Scientist: The target is the nucleoid-associated protein EDM53_04745 from Rickettsiales, or possibly one domain of it, and the binder is a nanobody.

Target sequence: MNINQIMKQASMLQNKMQEVQQRLDILDVTGTSGGGMVKATVSGKGEIKKISIDKSLVSSGDDIEILEDLIVTALKNAKSNADALVQEEMQTLGIPLEMMKLPI

Starting nanobody: QVQLQESGGGLVQAGGSLRLSCAASAAISDFRFVGWYRQAPGKERAAAAAARVGLPASAADSVKGRFTISRDNAKNTVYLQMNSLKPEDTAVYYCAADLTDDYFETYWGQGTQVTVSS

Structure prediction before any mutation:
Amino acid sequence: MNINQIMKQASMLQNKMQEVQQRLDILDVTGTSGGGMVKATVSGKGEIKKISIDKSLVSSGDDIEILEDLIVTALKNAKSNADALVQEEMQTLGIPLEMMKLPI
Amino acid sequence: QVQLQESGGGLVQAGGSLRLSCAASAAISDFRFVGWYRQAPGKERAAAAAARVGLPASAADSVKGRFTISRDNAKNTVYLQMNSLKPEDTAVYYCAADLTDDYFETYWGQGTQVTVSS
């Protein structure tokens, strides 16, 4: 394989990486807590999009700290699911996971 | 080898609707990912709507609420329902898919032109 073929393969990989980034931007990933009463939605890249809270948690007069904890838990769950999605999508590129991990 | 063929493009007035179809030569139940992409004149190709195994169907913010991706496994066809079309939606639309067992190959259709007149 000559240098021109190597550069062509690198360009094809770069294009596939861009395609994966584009789909991660539009894919929605959810996380839940409190038996599904709190639901967080993030993008495939982990960008926070929406929080949904069951009305019973608000109108029942529950401790606000409990609600805050449930929100954080749903967000952490959604982020974990988004991280798993990223790993699956990056495997389609054949890139070692060590090279894909960046400080977040 | 999977072949994808788009249809349903054409000229439509702003505010109108179109439904694009993507016929597949393989069972679409085997698709891990299917998406519609579009490329407007002078722009890079961008994802418009997508469906992935285990996730809800989704769309880019610019078309959210107007475009809906769906599947009909019996007809082996993926659809893009486009409502409330705007001139900005003028582009070539491409269907793309990954198979569950194929980690390195994305299959692309040849594209269908959508033109939205003001």

Both are numbered sequentially, without an antibody numbering scheme. Where is the site?

Colleague: It spans the target's helix carrying K16, R23 and I26, the loop and strand at L27 and D28, and the helix from L85 to L93. The structures and binding changes are all computed, not measured.

Scientist: Starting with the nanobody mutations F33W/S58D, is this bad news for binding?

Colleague: Yes, predicted binding suffers. In CDR1, F33 rests against the target's R23, while S58 in CDR2 hydrogen-bonds to the target's I26 backbone and touches D28. The variant has no reliable modelled pose, so I can only infer that aspartate is repelled by D28 or that tryptophan is too bulky. The starting design remains the parent sequence.

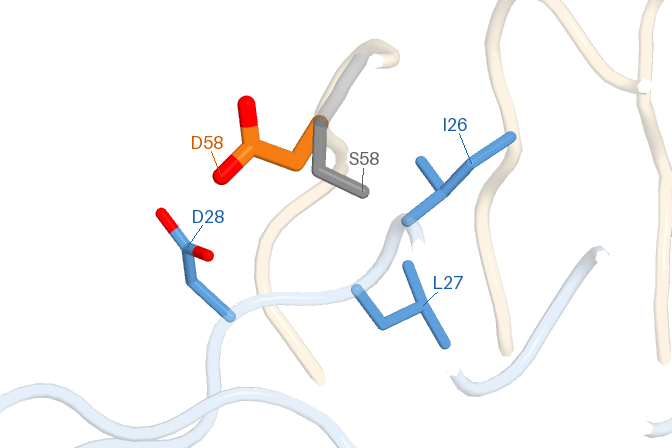
S58D beside target I26, L27 and D28, with the old side chain gray, the new one orange and target residues blue. Throughout, dashed lines are the polar contacts of just the one model drawn; some don't hold up in repeat predictions, and the text doesn't count them.

Scientist: Suppose I say L55R/F104Y would impair recognition of the target. True?

Colleague: True, and the predicted loss is large. L55 in CDR2 covers the target's L27 and L85, and F104 in CDR3 lies against its T92, L93 and G94. The variant's placement is uncertain, but adding a charge and a hydroxyl to these largely nonpolar contacts could be costly. Neither is kept.

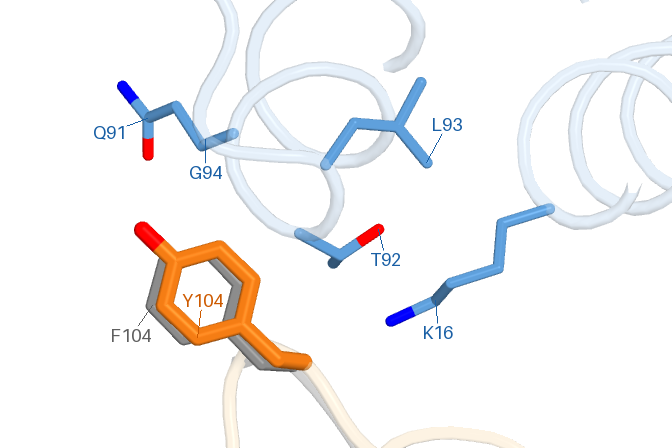
F104Y, laid onto the earlier design's pose, with target K16 and Q91 through G94.

Scientist: Characterise the effect of Y103H/T106D on binding.

Colleague: Very unfavourable in the prediction, so the parent sequence stays. In CDR3, Y103 leans on the target's T92, while T106 only grazes its R23. Aspartate might seem a good partner for that arginine, but no dependable pose emerges and the contacts don't explain the loss.

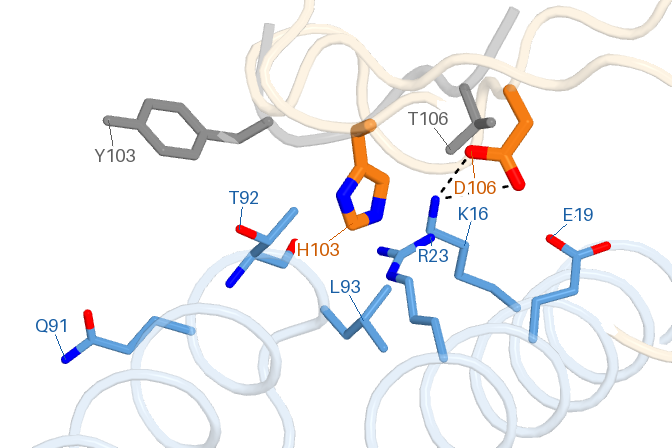
Y103H/T106D with target K16, E19, R23, T92 and L93.

Scientist: Does R52A/F104I reduce the binder's affinity?

Colleague: Yes, predicted affinity falls sharply, and both are dropped. R52 in CDR2 does two jobs, lying along the target's L27 and L85 and forming salt bridges with its E88 and E89. Alanine has neither the reach nor the charge, and isoleucine removes the ring at 104. With the pose unresolved, either could be responsible.

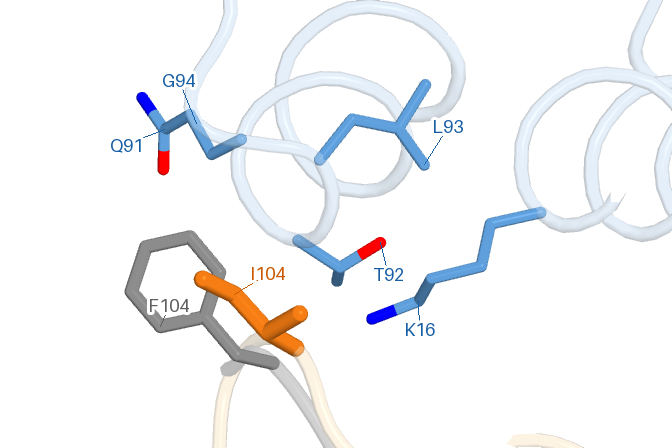
F104I, laid onto the earlier design's pose, with target K16 and Q91 through G94.

Scientist: Is R32L/A59V bad news for binding?

Colleague: Yes, modelled binding weakens, so neither carries forward. R32 in CDR1 sits near the target's R23, a like charge, and A59 in CDR2 just brushes its I26. Removing repulsion and adding nonpolar bulk sounds helpful, yet the variant cannot be placed with confidence. The cause is unclear.

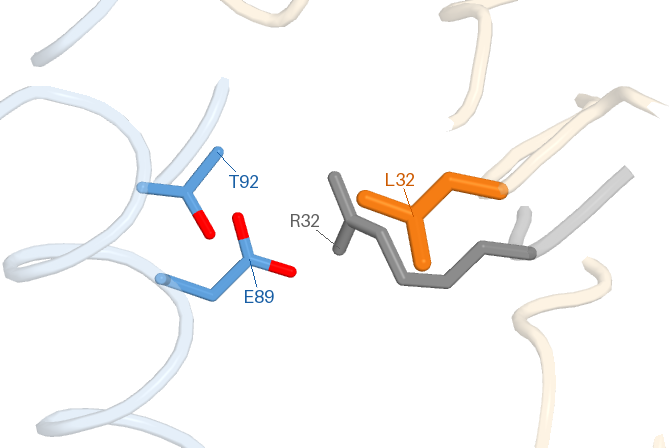
R32L with target E89 and T92.

Scientist: F33P/Y103N would impair recognition. True?

Colleague: True, predicted recognition is much poorer. The pair removes the rings resting on the target's R23 and T92, and proline may also distort CDR1. That is inference, since there is no trustworthy pose. The parent sequence is unchanged.

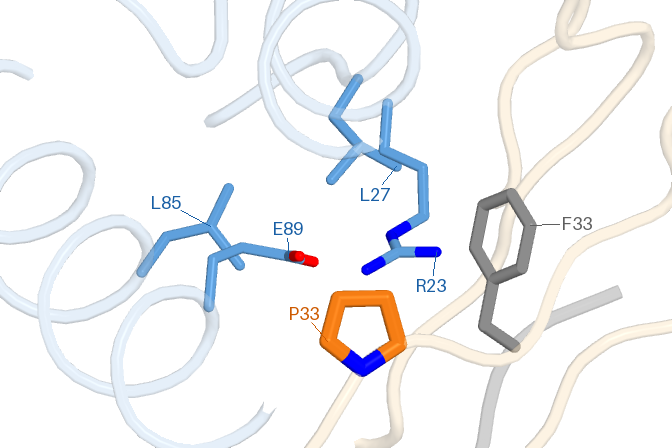
F33P with target R23, L27, L85 and E89.

Scientist: How would you characterise R52L/L55F?

Colleague: Unfavourable: predicted binding drops, and the pair is discarded. Both new side chains are hydrophobic, which might suit the target's L27 and L85, but leucine cannot pair with E88 and E89 as arginine does. The model finds no settled arrangement. Perhaps extra hydrophobic surface cannot replace those salt bridges.

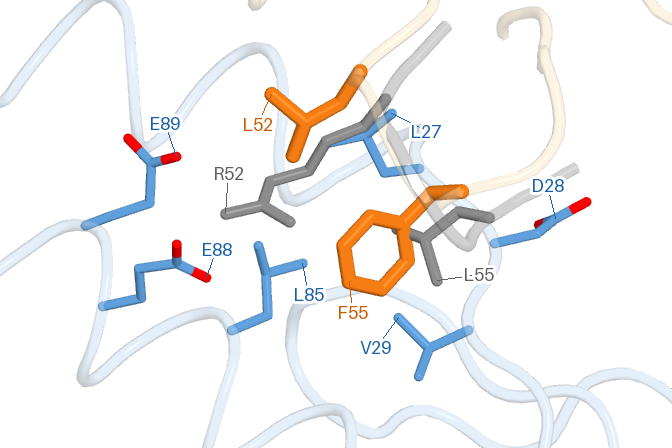
R52L/L55F with target L27, D28, V29, L85, E88 and E89.

Scientist: Does L55N/S58T reduce affinity?

Colleague: Yes, greatly, according to the prediction, so it isn't kept. Asparagine replaces the leucine against the target's two leucines with a polar amide. Threonine retains the hydroxyl that serine offers to the I26 backbone, but adds a methyl. I suspect the asparagine, though without a credible pose the two can't be separated.

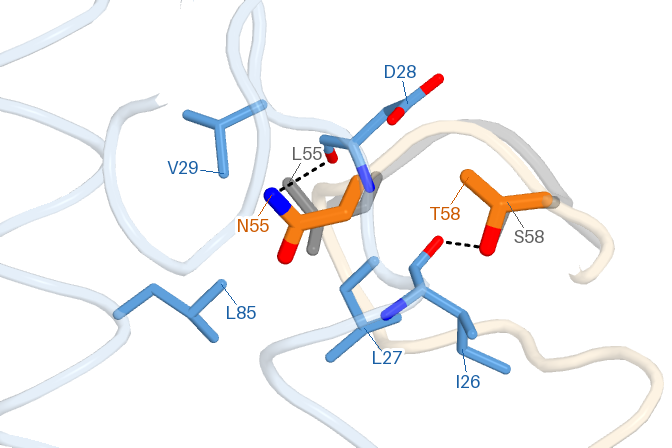
L55N/S58T with target I26, L27, D28, V29 and L85.

Scientist: And F33Y/R52G, is that bad news?

Colleague: Yes, predicted binding suffers. Y33 keeps the contact with the target's R23, reaches L27 and hydrogen-bonds to E89. But G52 has no lasting contact, so the arginine's salt bridges and nonpolar contacts are gone. That loss probably outweighs anything tyrosine adds. The parent sequence stays.

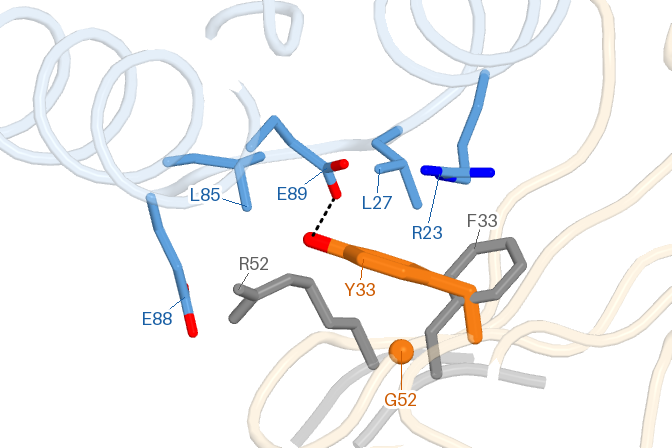
F33Y/R52G with target R23, L27, L85, E88 and E89.

Scientist: My next statement is that L55F/P56F would impair recognition. True?

Colleague: True, and severely in the model. L55 already meets the target's L27 and L85, whereas its CDR2 neighbour P56 hardly reaches D28. Two large rings could crowd this spot, and losing proline could change the loop's shape, but the pose is too uncertain to tell. Both are left behind.

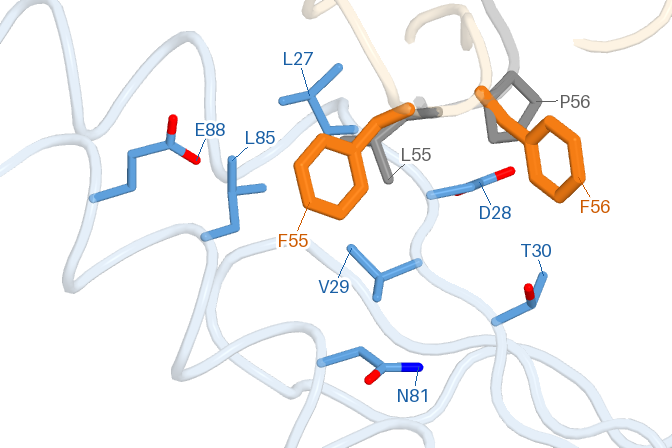
L55F/P56F with target L27 through T30, N81, L85 and E88.

Scientist: Characterise the effect of F33Y/F104W.

Colleague: Favourable: predicted binding improves. Y33 lies against the target's R23 just as phenylalanine did. W104 keeps the backbone hydrogen bond to K16 and the contact with L93, but trades T92 and G94 for M12, L13 and K16. The nanobody's T106 also gains a hydrogen bond to R23. The larger ring plausibly helps by spanning nonpolar surfaces on both helices, though its effect isn't isolated. This becomes the parent sequence.

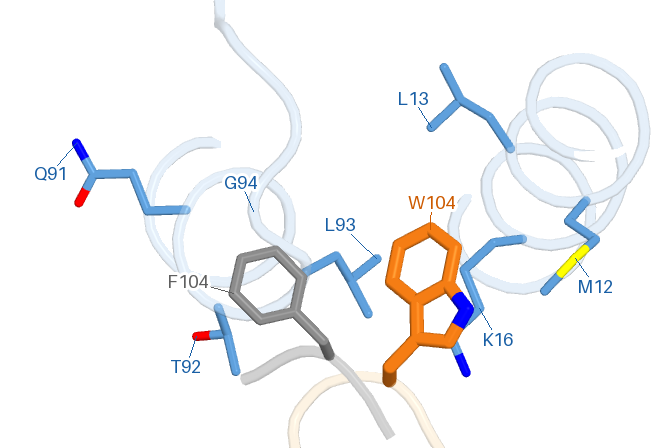
F104W with target M12, L13, K16 and Q91 through G94.

Scientist: Does S58K/W104V reduce affinity?

Colleague: Yes, predicted affinity falls. K58 forms a salt bridge with the target's D28, but the nanobody's K64 loses its own bridge to that residue. Lysine also gives up serine's hydrogen bond to I26 and sits near the target's positive K49. V104 only skims K16 and T92, leaving M12, L13 and L93 behind. New contacts elsewhere apparently don't compensate, so the parent sequence keeps S58 and W104.

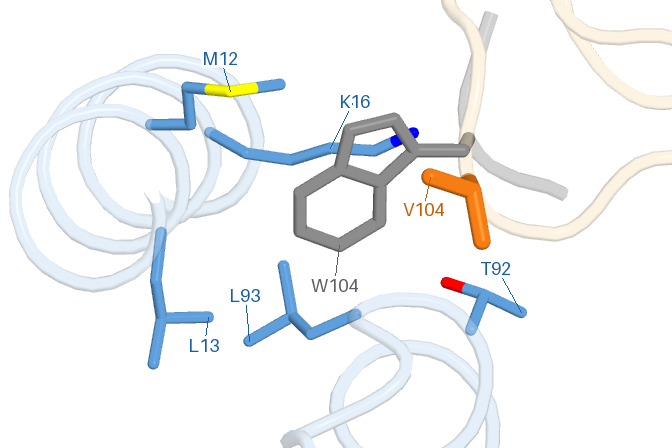
W104V with target M12, L13, K16, T92 and L93.

Scientist: Is R32K/Y33F bad news for binding?

Colleague: Yes, binding is expected to weaken, and neither is adopted. In this parent sequence, R32 forms a salt bridge with the target's E89 and touches T92, despite the nearby R23. The shorter lysine loses the bridge and scarcely meets T92. Either ring at 33 contacts R23, so the contacts point to position 32, although the missing hydroxyl may matter too.

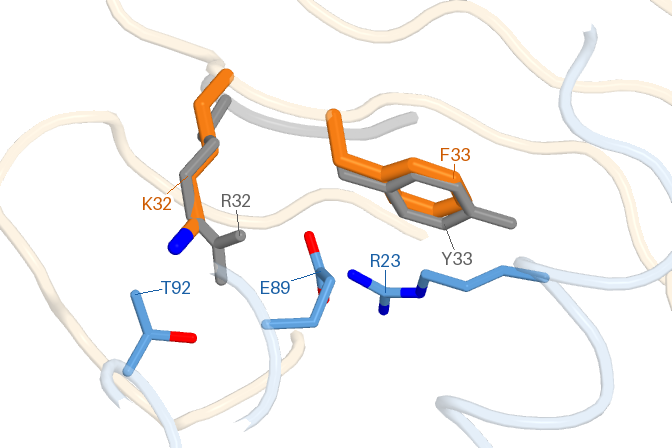
R32K/Y33F with target R23, E89 and T92.

Scientist: Y103P/E105P would impair recognition. True?

Colleague: Not true; predicted recognition improves greatly. P103 keeps the contact with the target's T92, loses L93 and gains a backbone hydrogen bond to K16. Position 105 only brushes K16, before and after. The nanobody's framework Y37 now contacts and hydrogen-bonds to E19, although the K64 bridge to D28 and the T106 bond to R23 disappear. Prolines restrict the backbone, so the pair may hold CDR3 in a suitable shape around W104. This is the new parent sequence.

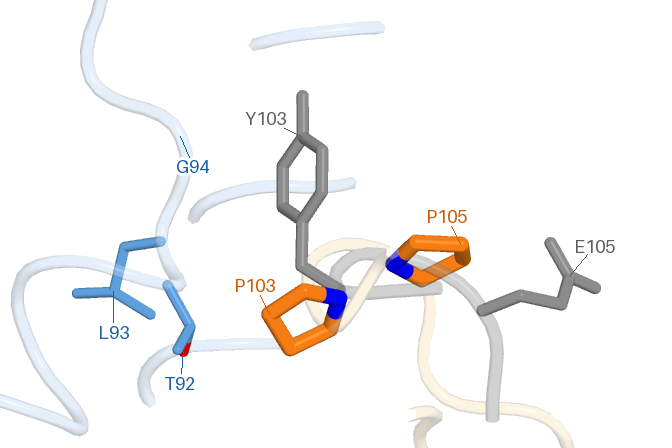
Y103P/E105P with target T92, L93 and G94.

Scientist: What is the effect of R52K/P105G?

Colleague: Strongly unfavourable for predicted binding. K52 still meets the target's L27, L85 and E89, but loses E88. G105 makes as little contact as proline did, while allowing more flexibility. In the framework, Y37 leaves the target's E19 and R45 loses its backbone hydrogen bond to Q22, though K64 regains D28. A looser CDR3, the lost salt bridge or both could explain it. The parent sequence stands.

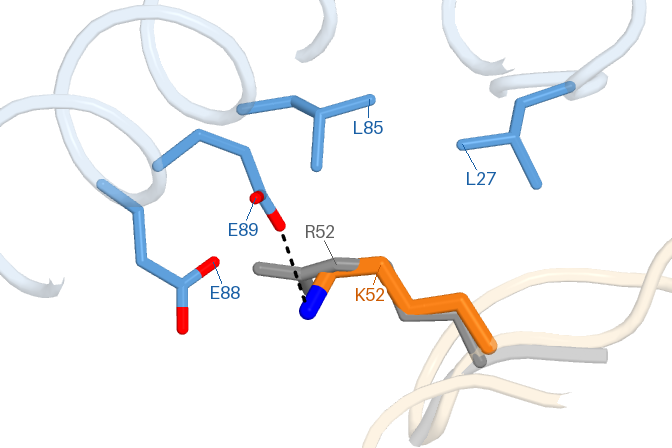
R52K with target L27, L85, E88 and E89.

Scientist: Does D98P/P103W reduce affinity?

Colleague: Yes, the predicted drop is large. D98 in CDR3 forms salt bridges with the target's K16 and R23, and proline there makes no stable contact. W103 touches T92 and G94 but lacks the backbone bond to K16. The nanobody's R32 also loses its bridge to E89. Y33 picks up K16 and E19, but that seems too little to offset the disrupted charge network. Neither mutation is kept.

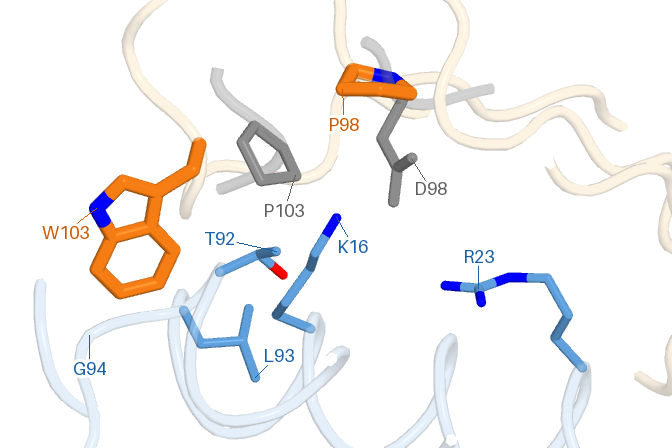
D98P/P103W with target K16, R23, T92, L93 and G94.

Scientist: Which design comes out best overall?

Colleague: The one carrying F33Y/Y103P/F104W/E105P. Its modelled interface is confident, and it is predicted to bind far better than the start.

Final nanobody: QVQLQESGGGLVQAGGSLRLSCAASAAISDFRYVGWYRQAPGKERAAAAAARVGLPASAADSVKGRFTISRDNAKNTVYLQMNSLKPEDTAVYYCAADLTDDPWPTYWGQGTQVTVSS

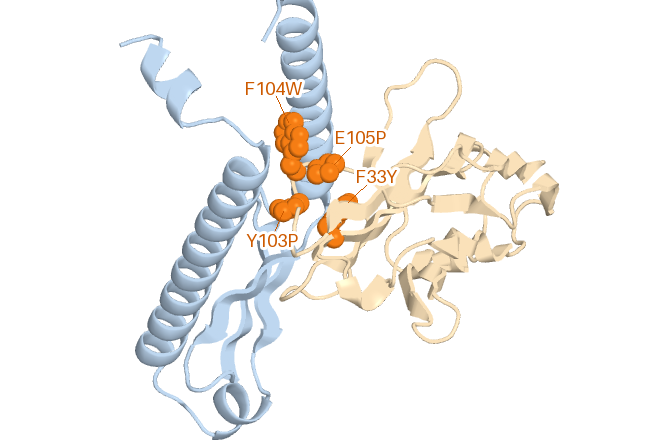
The whole final complex, with the target pale blue, the binder pale orange and side chains that differ from the start as orange spheres.

Scientist: So what does this target want from a binder?

Colleague: The predictions favour nonpolar contacts bordered by well-placed charges. In CDR3, that means tryptophan at 104 against the target's M12, L13, K16 and L93, prolines on either side, and aspartate at 98 facing K16 and R23. In CDR2, they favour arginine at 52 for the target's E88 and E89, leucine at 55 for L27 and L85, and a small serine at 58 for the I26 backbone. CDR1 supplies arginine at 32 for E89 and an aromatic ring at 33 for R23. The nanobody's Y37 and R45 add hydrogen bonds to the target's E19 and Q22.

Because the mutations come in pairs, each individual preference is an inference. Still, the predictions argue against replacing either arginine at 32 or 52, even with lysine, putting polar or bulkier residues at 55, shrinking 104, removing the charge at 98, or undoing the CDR3 prolines.